# Nanobody substitutions against AlpA

The target was the prophage CP4-57 regulatory protein AlpA from Hyphomicrobiales.

Target sequence: MTKTTTRPQDSLIENPIFLTRQDLRDLGIRVSASTLIRWQNAGRFPKAVRLGGCSLAWPRDEVMQWCEDRIEEAQHFKYADF

Starting nanobody, numbered sequentially: QVQLQESGGGLVAAGGSLRLSCAASGNVHSIHSTGWYRQAPGKERELVASIMSLGKTKYADSVKGRFTISRDNAKNTVYLAMASLKPEDTAVYYCAADLFRVDDDDDEPAVVYIYWGQGTQVTVSS

Predicted complex (target, then binder):
């Protein structure tokens, strides 16, 4: 802990291994904590881990794959800009 | 907010090569996919190539083997290398970035927002 003062989020643009809750929001995943819990329990979203007594974190590659799957589903349906 | 700036278009002889660039600025961390589309006069805009943030690529059948899409994450720039160009490739080429959003409090489903560049003309002469 004392060797690194930066949060994992500070390296988001440098492809960090784990994402924070704020990183999820920045990626467009802006649902509530209760929704994330429901999704994780249903097997519909990657499960968080706890890093060294810090906040919960999500494996980056799993989250990004989840997003790509949703985008591929949306490309099957045409959407208008909102 | 995402802004896309295209460059690299122009006039080229058949059989020639061009490289298009799409530089992204603004909220670039939200981009999940970047693609190139083209629209020839009197035709519908069609996907040419796309690249996802994890590196997965797609190509239209008409350009496979001739066009290559790539990304430089340090520059937030996506490239379309176009080789063996044909007059049929003449079109306005548009860069597009896909952003993803889902919220609890919306009655709407999850949506993909597409941000478009202004387009760059590619003209292939015989």
């Amino acid at each position: 802990m004392t060797k690194t003062t930066t949060r994992p989020q500070d390296s988001l643009i440098e492809n960090p291994i784990f994402l924070t809750r704020q990183d999820l929001r920045d990626l467009g995943i802006r649902v509530s904590a209760s929704t994330l819990i429901r999704w994780q329990n249903a097997g519909r979203f990657p499960k968080a881990v706890r890093l060294g007594g810090c906040s919960l974190a999500w494996p980056r590659d799993e989250v990004m794959q989840w997003c790509e799957d949703r985008i591929e589903e949306a490309q099957h349906f045409k959407y208008a800009d909102f | 907010q995402v802004q896309l700036q295209e460059s690299g278009g122009g006039l080229v002889a058949a059989g020639g090569s061009l490289r298009l660039s799409c530089a992204a600025s603004g909220n670039v961390h939200s981009i999940h996919s970047t693609g190139w589309y083209r629209q020839a006069p009197g035709k519908e805009r069609e996907l040419v190539a796309s690249i996802m943030s994890l590196g997965k690529t797609k190509y239209a059948d008409s350009v496979k083997g001739r066009f290559t899409i790539s990304r430089d994450n340090a520059k937030n720039t996506v490239y379309l290398a176009m080789a063996s160009l044909k007059p049929e490739d003449t079109a306005v080429y548009y860069c597009a970035a896909d952003l993803f959003r889902v919220d609890d409090d919306d009655d709407e489903p999850a949506v993909v927002y597409i941000y478009w560049g202004q387009g760059t003309q590619v003209t292939v002469s015989s």

All structures and outcomes described here were predicted by computation, and none was measured.

## S30→D, D98→N and V112→I

Combining S30→D in CDR1 with D98→N and V112→I in CDR3 ranked worse than the starting sequence. Binder S30 had hydrogen-bonded to the backbone of target D26, binder D98 to target Q75, and binder V112 had rested against target I71 and A74. The variant could not be placed reliably, so the cause remained unclear.

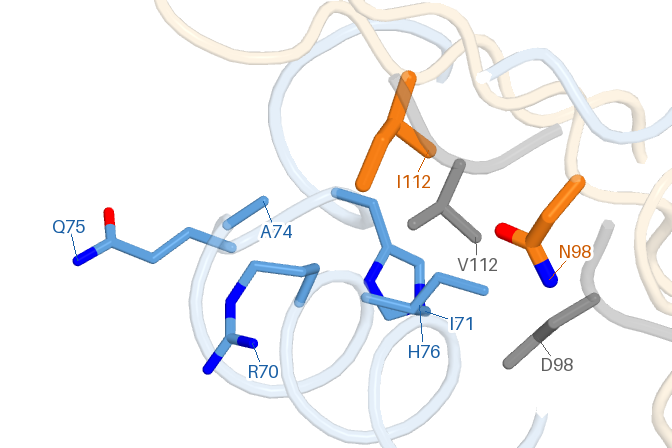
V112→I and D98→N near target I71, A74 and Q75, with old side chains gray, new ones orange and target residues blue. These views use one predicted model apiece and draw its polar contacts as dashes; a bond that most other predictions lack is treated as absent in the text.

## V102→I

V102→I in CDR3 was predicted to bind better and became the parent sequence. Isoleucine kept the backbone hydrogen bonds to target G28 and R30 and the contact with W39, but lost valine's packing against target I29 and V31. The larger branched side chain may have suited this hydrophobic patch, although the contacts did not explain the gain.

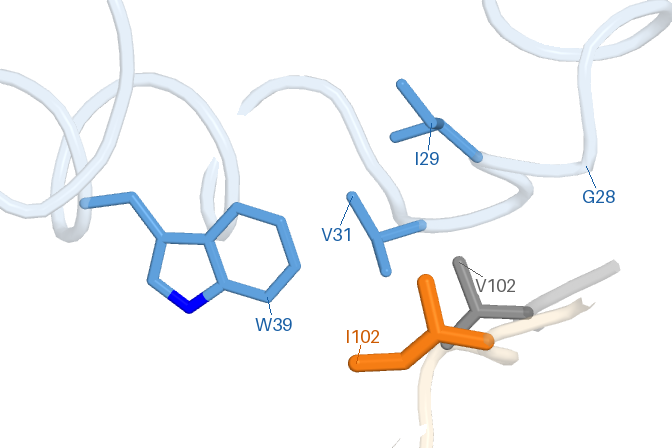
V102→I among target G28, I29, V31 and W39.

## D104→F

The CDR3 substitution D104→F ranked worse. Aspartate had lain against target V31 and S32 and hydrogen-bonded to S32 and T35. A phenyl ring cannot replace those bonds, which may be why no dependable binding mode emerged.

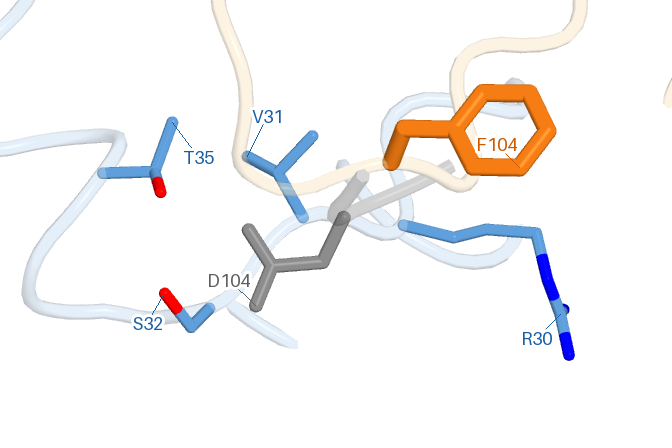
D104→F beside target V31, S32 and T35.

## I102→E, D104→K, D106→E and V111→P

Together in CDR3, I102→E, D104→K, D106→E and V111→P were predicted to bind far worse. The model gave no trustworthy complex. The substitutions put a charge at the position facing target W39, reversed the charge near target S32, lengthened the salt-bridge partner of target R38 and introduced proline near target K78. Any of these could have contributed.

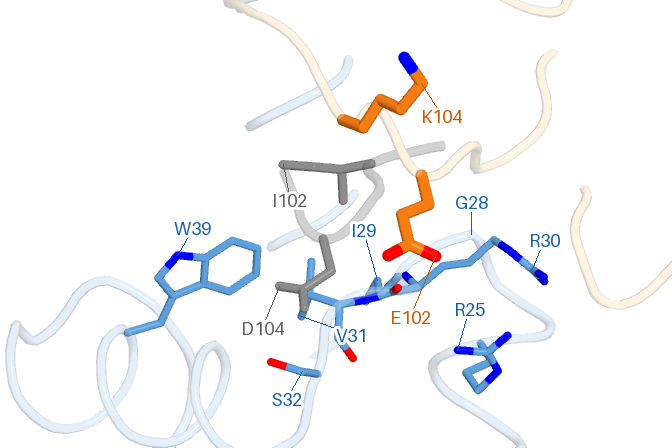
D104→K and I102→E near target V31, S32 and W39, with the variant overlaid on the earlier design's pose.

## S53→T, D107→G and Y113→T

A worse ranking followed S53→T in CDR2 with D107→G and Y113→T in CDR3. The nanobody shifted, and none of the new residues held a lasting target contact. Binder D107's salt bridge to target R44 disappeared, as did binder L54's packing against target Q65 and E68.

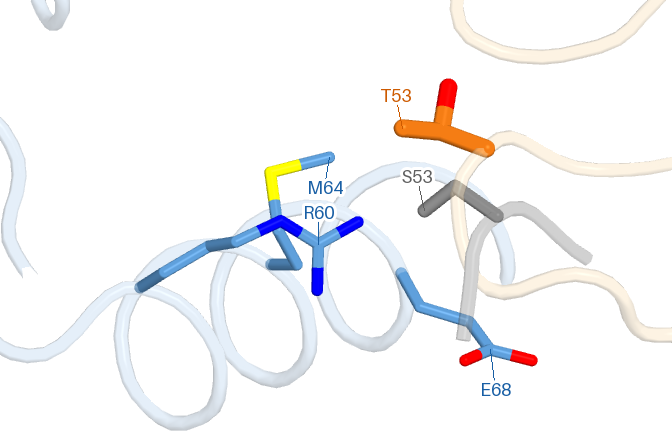
S53→T near target R60, M64 and E68.

## G35→R, S53→T, F100→L and I114→T

G35→R, S53→T, F100→L and I114→T, spread across the CDRs, were expected to enhance affinity and were carried forward. In a shifted pose, binder T53 now met target M64 and formed a backbone hydrogen bond to E68, so this threonine's effect evidently depended on context.

Binder L100 lay against target C67, R70 and I71, while binder I102 picked up target W66, which F100 had contacted. The smaller leucine may have made room for it. Binder R35 only grazed target Q75, and position 114 lost target F77.

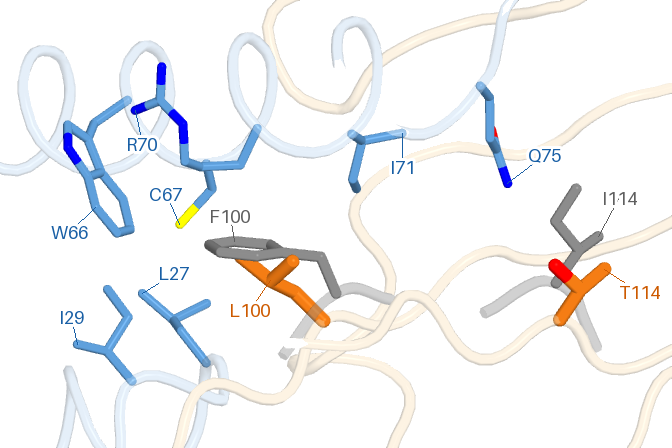
F100→L and I114→T with target W66, C67, R70 and I71.

## H32→F, M52→F and D98→G

The variant with H32→F in CDR1, M52→F in CDR2 and D98→G in CDR3 ranked far worse. Hydrogen bonds were lost from binder H32 to the backbone of target L27 and from binder D98 to target Q75. As the nanobody moved, position 52 lost target E72. Binder F32 reached target M64 and binder K58 paired with E72, apparently without compensating.

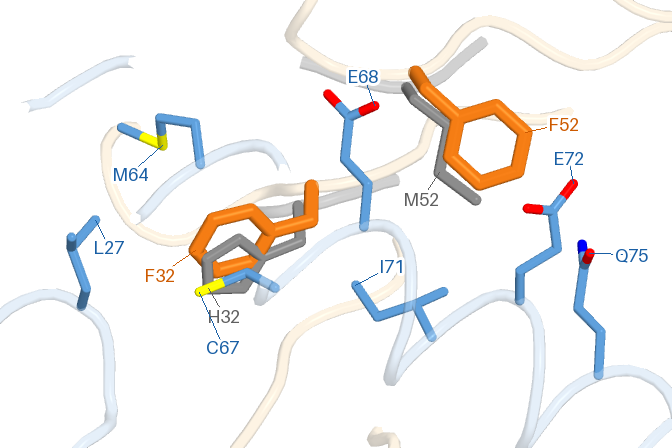
H32→F and M52→F near target L27, M64, E68 and E72.

## S33→I and M52→F

Pairing S33→I in CDR1 with M52→F was predicted to improve binding, and both entered the parent sequence. Isoleucine reached target I71, a hydrophobic contact that serine had not made. Binder F52 covered target E68 and E72 as methionine had, suggesting that it alone had not caused the previous drop. Binder K58 replaced K56 in the salt bridge to target E72.

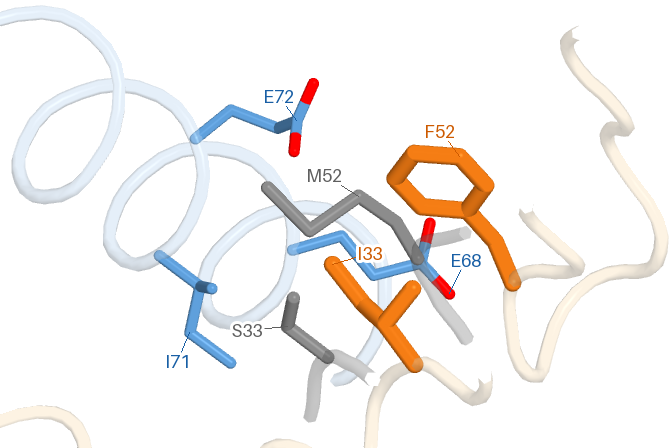
M52→F and S33→I against target E68, I71 and E72.

## R35→F and T53→I

R35→F in CDR1 with T53→I in CDR2 was expected to reduce affinity. Binder R35 had by then formed a salt bridge to target E72 and a hydrogen bond to Q75, whereas phenylalanine only leaned on target K78. Binder I53 kept target M64 but lost the backbone bond to E68, and binder D98 left target Q75 for K78. These helix residues seemed to favor their earlier polar partners.

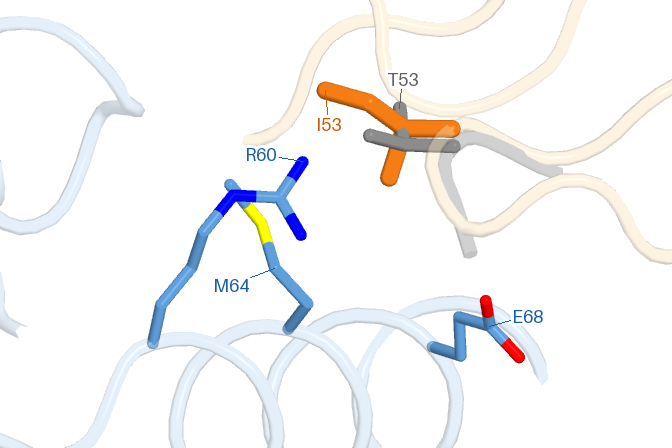
T53→I beside target R60, M64 and E68.

## I33→V, F52→I and I102→L

With I33→V, F52→I and I102→L, one in each CDR, the nanobody ranked far worse. Binder V33 and L102 retained their predecessors' contacts, but I52 no longer reached target E72. Hydrogen bonds from binder L54 to target E68 and from binder D98 to target Q75 also vanished. Position 52 was a plausible cause, though it was not isolated.

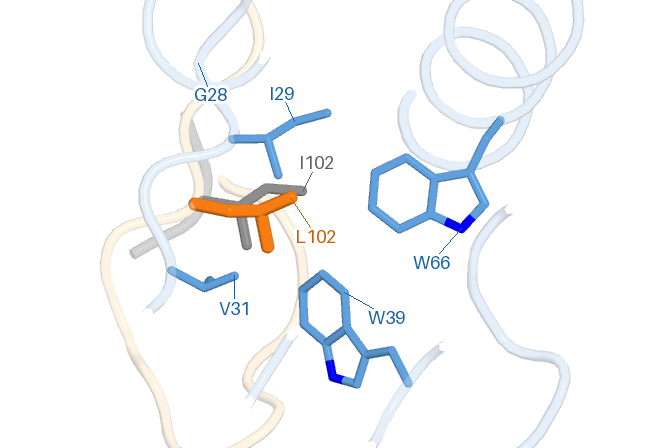
I102→L among target G28, I29, W39 and W66.

## R101→W, I102→T and D103→G

R101→W, I102→T and D103→G in CDR3 left the ranking about the same and were not kept. Tryptophan stayed against target R30 without arginine's like charge. Binder T102 still contacted target W39 and W66 and hydrogen-bonded to the backbone of G28 and R30, while position 103 remained marginal. Opposing effects could have cancelled.

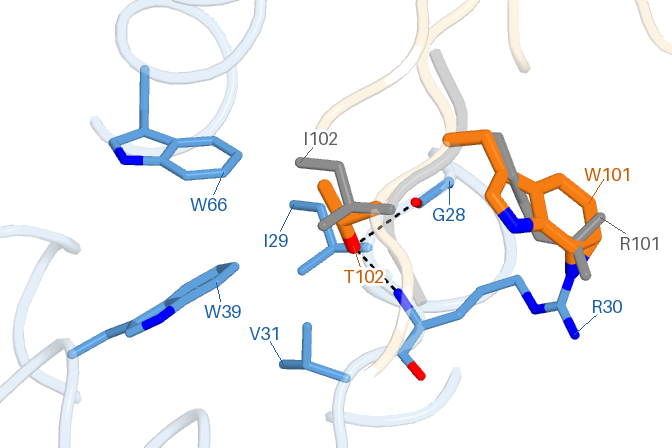
I102→T and R101→W near target G28, R30, W39 and W66.

## I33→S, F52→M, T53→S and E108→Y

Reverting I33→S, F52→M and T53→S while adding E108→Y in CDR3 was predicted to bind worse. The smaller serines only brushed the target, at I71 from position 33 and at M64 and E68 from position 53. Binder M52 kept both target glutamates, and Y108 found no stable partner. The pose moved, costing binder K58 its salt bridge and binder L100 its contact with target I71.

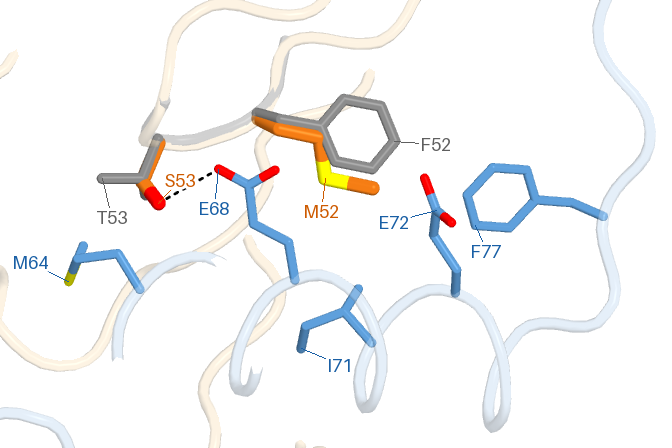
F52→M and T53→S near target M64, E68 and E72, with the old binder overlaid on the new pose.

## L54→R, R101→K, I102→V and D104→S

L54→R in CDR2, alongside R101→K, I102→V and D104→S in CDR3, ranked worse. Binder R54 hydrogen-bonded to target Q65 but gave up leucine's contacts with D61 and E68. Binder S104 lost the bonds to target S32 and T35, only partly replaced by binder D105 bonding to S32. Binder K101 drifted from target R30, while V102 preserved isoleucine's contacts.

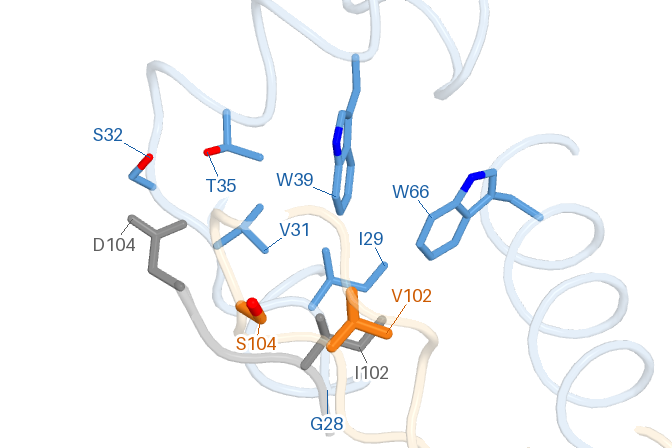
I102→V and D104→S near target S32, T35, W39 and W66.

## F52→L, L54→F, L100→I and T114→Q

Predicted binding was far worse with F52→L and L54→F in CDR2 plus L100→I and T114→Q in CDR3. In an altered pose, binder L52 lost target E72 and binder F54 retained only target D61, suggesting a poor fit along the helix. Binder I100 traded target C67 for R70, and Q114 hardly engaged. Hydrogen bonds to target E68 and Q75 were lost.

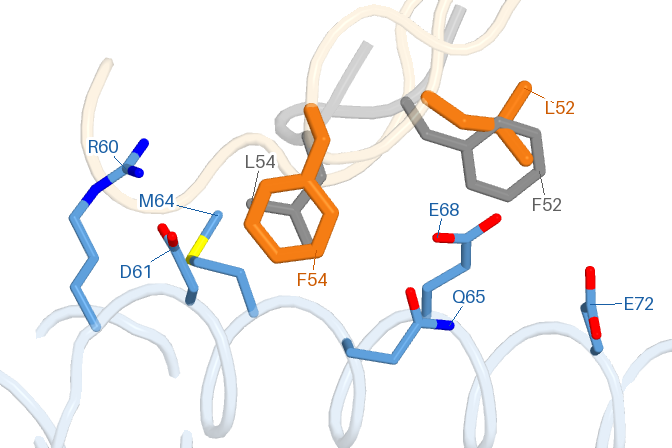
L54→F and F52→L near target D61, M64, E68 and E72.

## R35→M, L54→F, D106→E and V112→A

The combination of R35→M, L54→F, D106→E and V112→A ranked far worse. No convincing complex was obtained. Methionine lacked the charge that had paired with target E72, and alanine offered less surface to target I71. Both L54→F and D106→E had appeared in earlier large drops, but never alone.

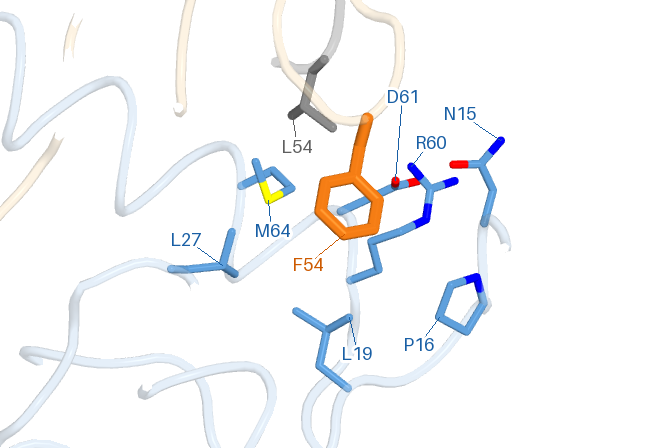
L54→F near target R60, D61 and M64.

## I33→V

I33→V alone in CDR1 made essentially no difference to predicted binding, and the parent sequence kept isoleucine. Valine still met target I71, so either branched side chain appeared sufficient. This also made it an unlikely sole cause of the drop seen with F52→I and I102→L.

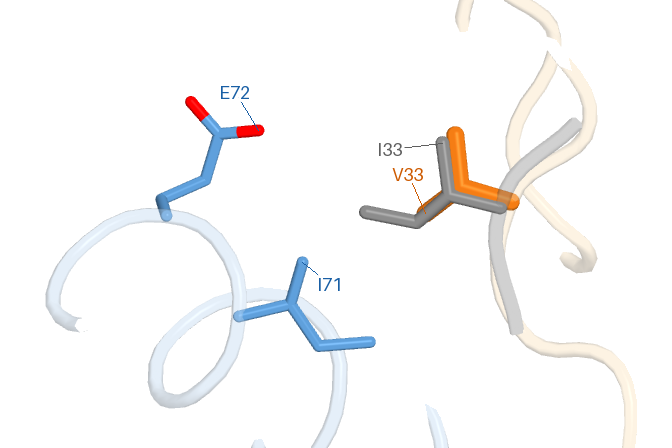
I33→V beside target I71 and E72.

## D98→H, D107→G and Y113→T

D98→H, D107→G and Y113→T in CDR3 were expected to enhance affinity and formed the new parent sequence. Histidine gave up target I71 but kept the hydrogen bond to Q75 and added packing against it. Positions 107 and 113 had no persistent target contact before or after. Histidine was thus the likeliest contributor, although the other substitutions could have affected loop shape.

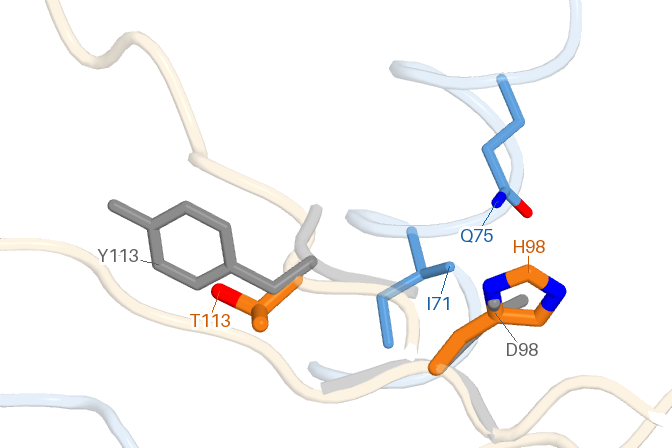
D98→H and Y113→T with target I71 and Q75.

## H29→S and E108→G

H29→S in CDR1 and E108→G in CDR3 ranked level with the parent sequence and were not adopted. Position 29 skimmed target L27 either way, and position 108 lost only a faint contact with target W39, consistent with both being peripheral.

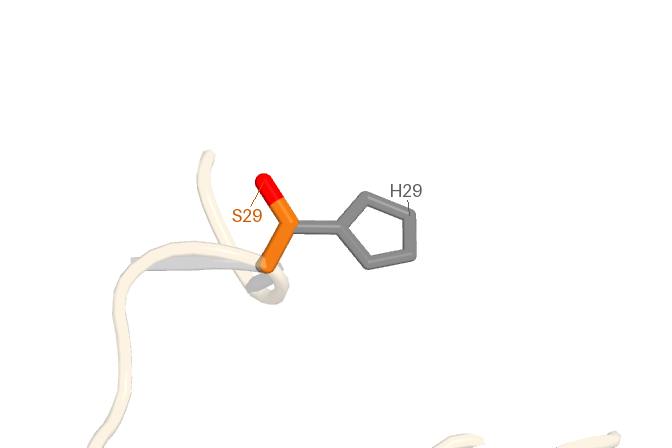
H29→S, with no target residue near enough to be drawn.

## H32→L, R35→Y, L54→G and D104→E

H32→L, R35→Y, L54→G and D104→E were together predicted to bind far worse. The complex was too uncertain to interpret. The substitutions removed the imidazole that had bonded to target L27, the charge facing target E72 and the side chain lying along target M64, and lengthened the acid at target S32 and T35.

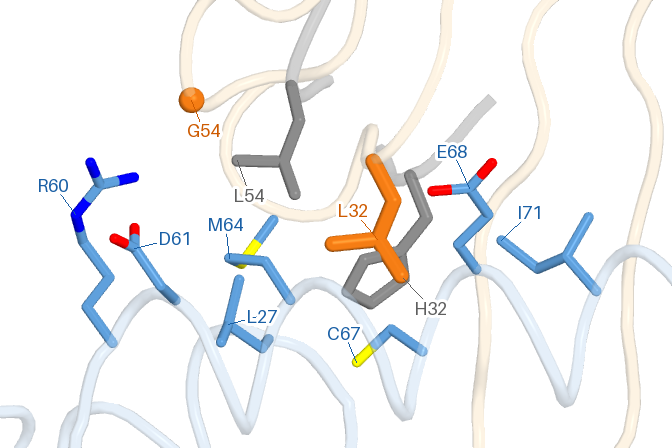
H32→L and L54→G near target L27, M64, C67 and E68.

## What the predictions favor

The best design was the variant that added D98→H, D107→G and Y113→T. It ranked far better than the start, with moderate confidence in its predicted interface.

Final sequence: QVQLQESGGGLVAAGGSLRLSCAASGNVHSIHITRWYRQAPGKERELVASIFTLGKTKYADSVKGRFTISRDNAKNTVYLAMASLKPEDTAVYYCAAHLLRIDDDDGEPAVVTTYWGQGTQVTVSS

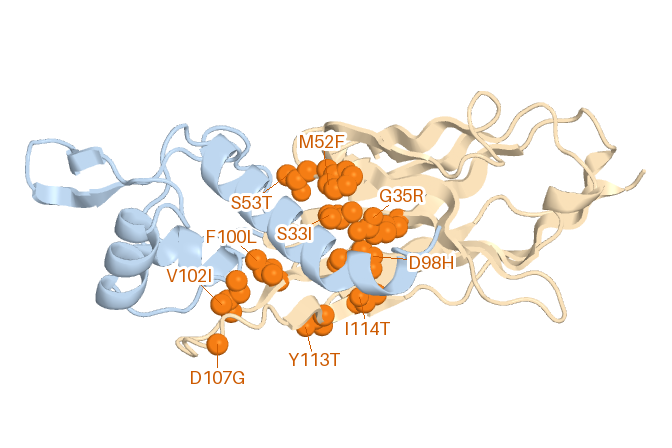
The final complex, with the target pale blue, the binder pale orange and side chains differing from the start as orange spheres.

The predictions favored hydrophobic cover for target I71, supplied by binder L100, V112 and isoleucine or valine at 33. Along the same helix, binder F52, T53 and L54 covered target M64, E68 and E72, with backbone hydrogen bonds to E68. Target E72 suited positive partners, binder R35 and K58, while target Q75 accepted hydrogen bonds from binder R35 and H98.

Around the target's loop, the favored arrangement had binder H32 bonding to the L27 backbone and binder I102 against W39 and W66, its backbone paired with target G28 and R30. Binder D104 supplied a short acidic side chain for target S32 and T35, and binder D103 and D106 paired with target R30 and R38.

The predictions argued against replacing binder H32, R35, L54 or D104, and against leucine or isoleucine at 52. Of these warnings, only D104→F was tested alone, so the rest remained inferences from combined substitutions.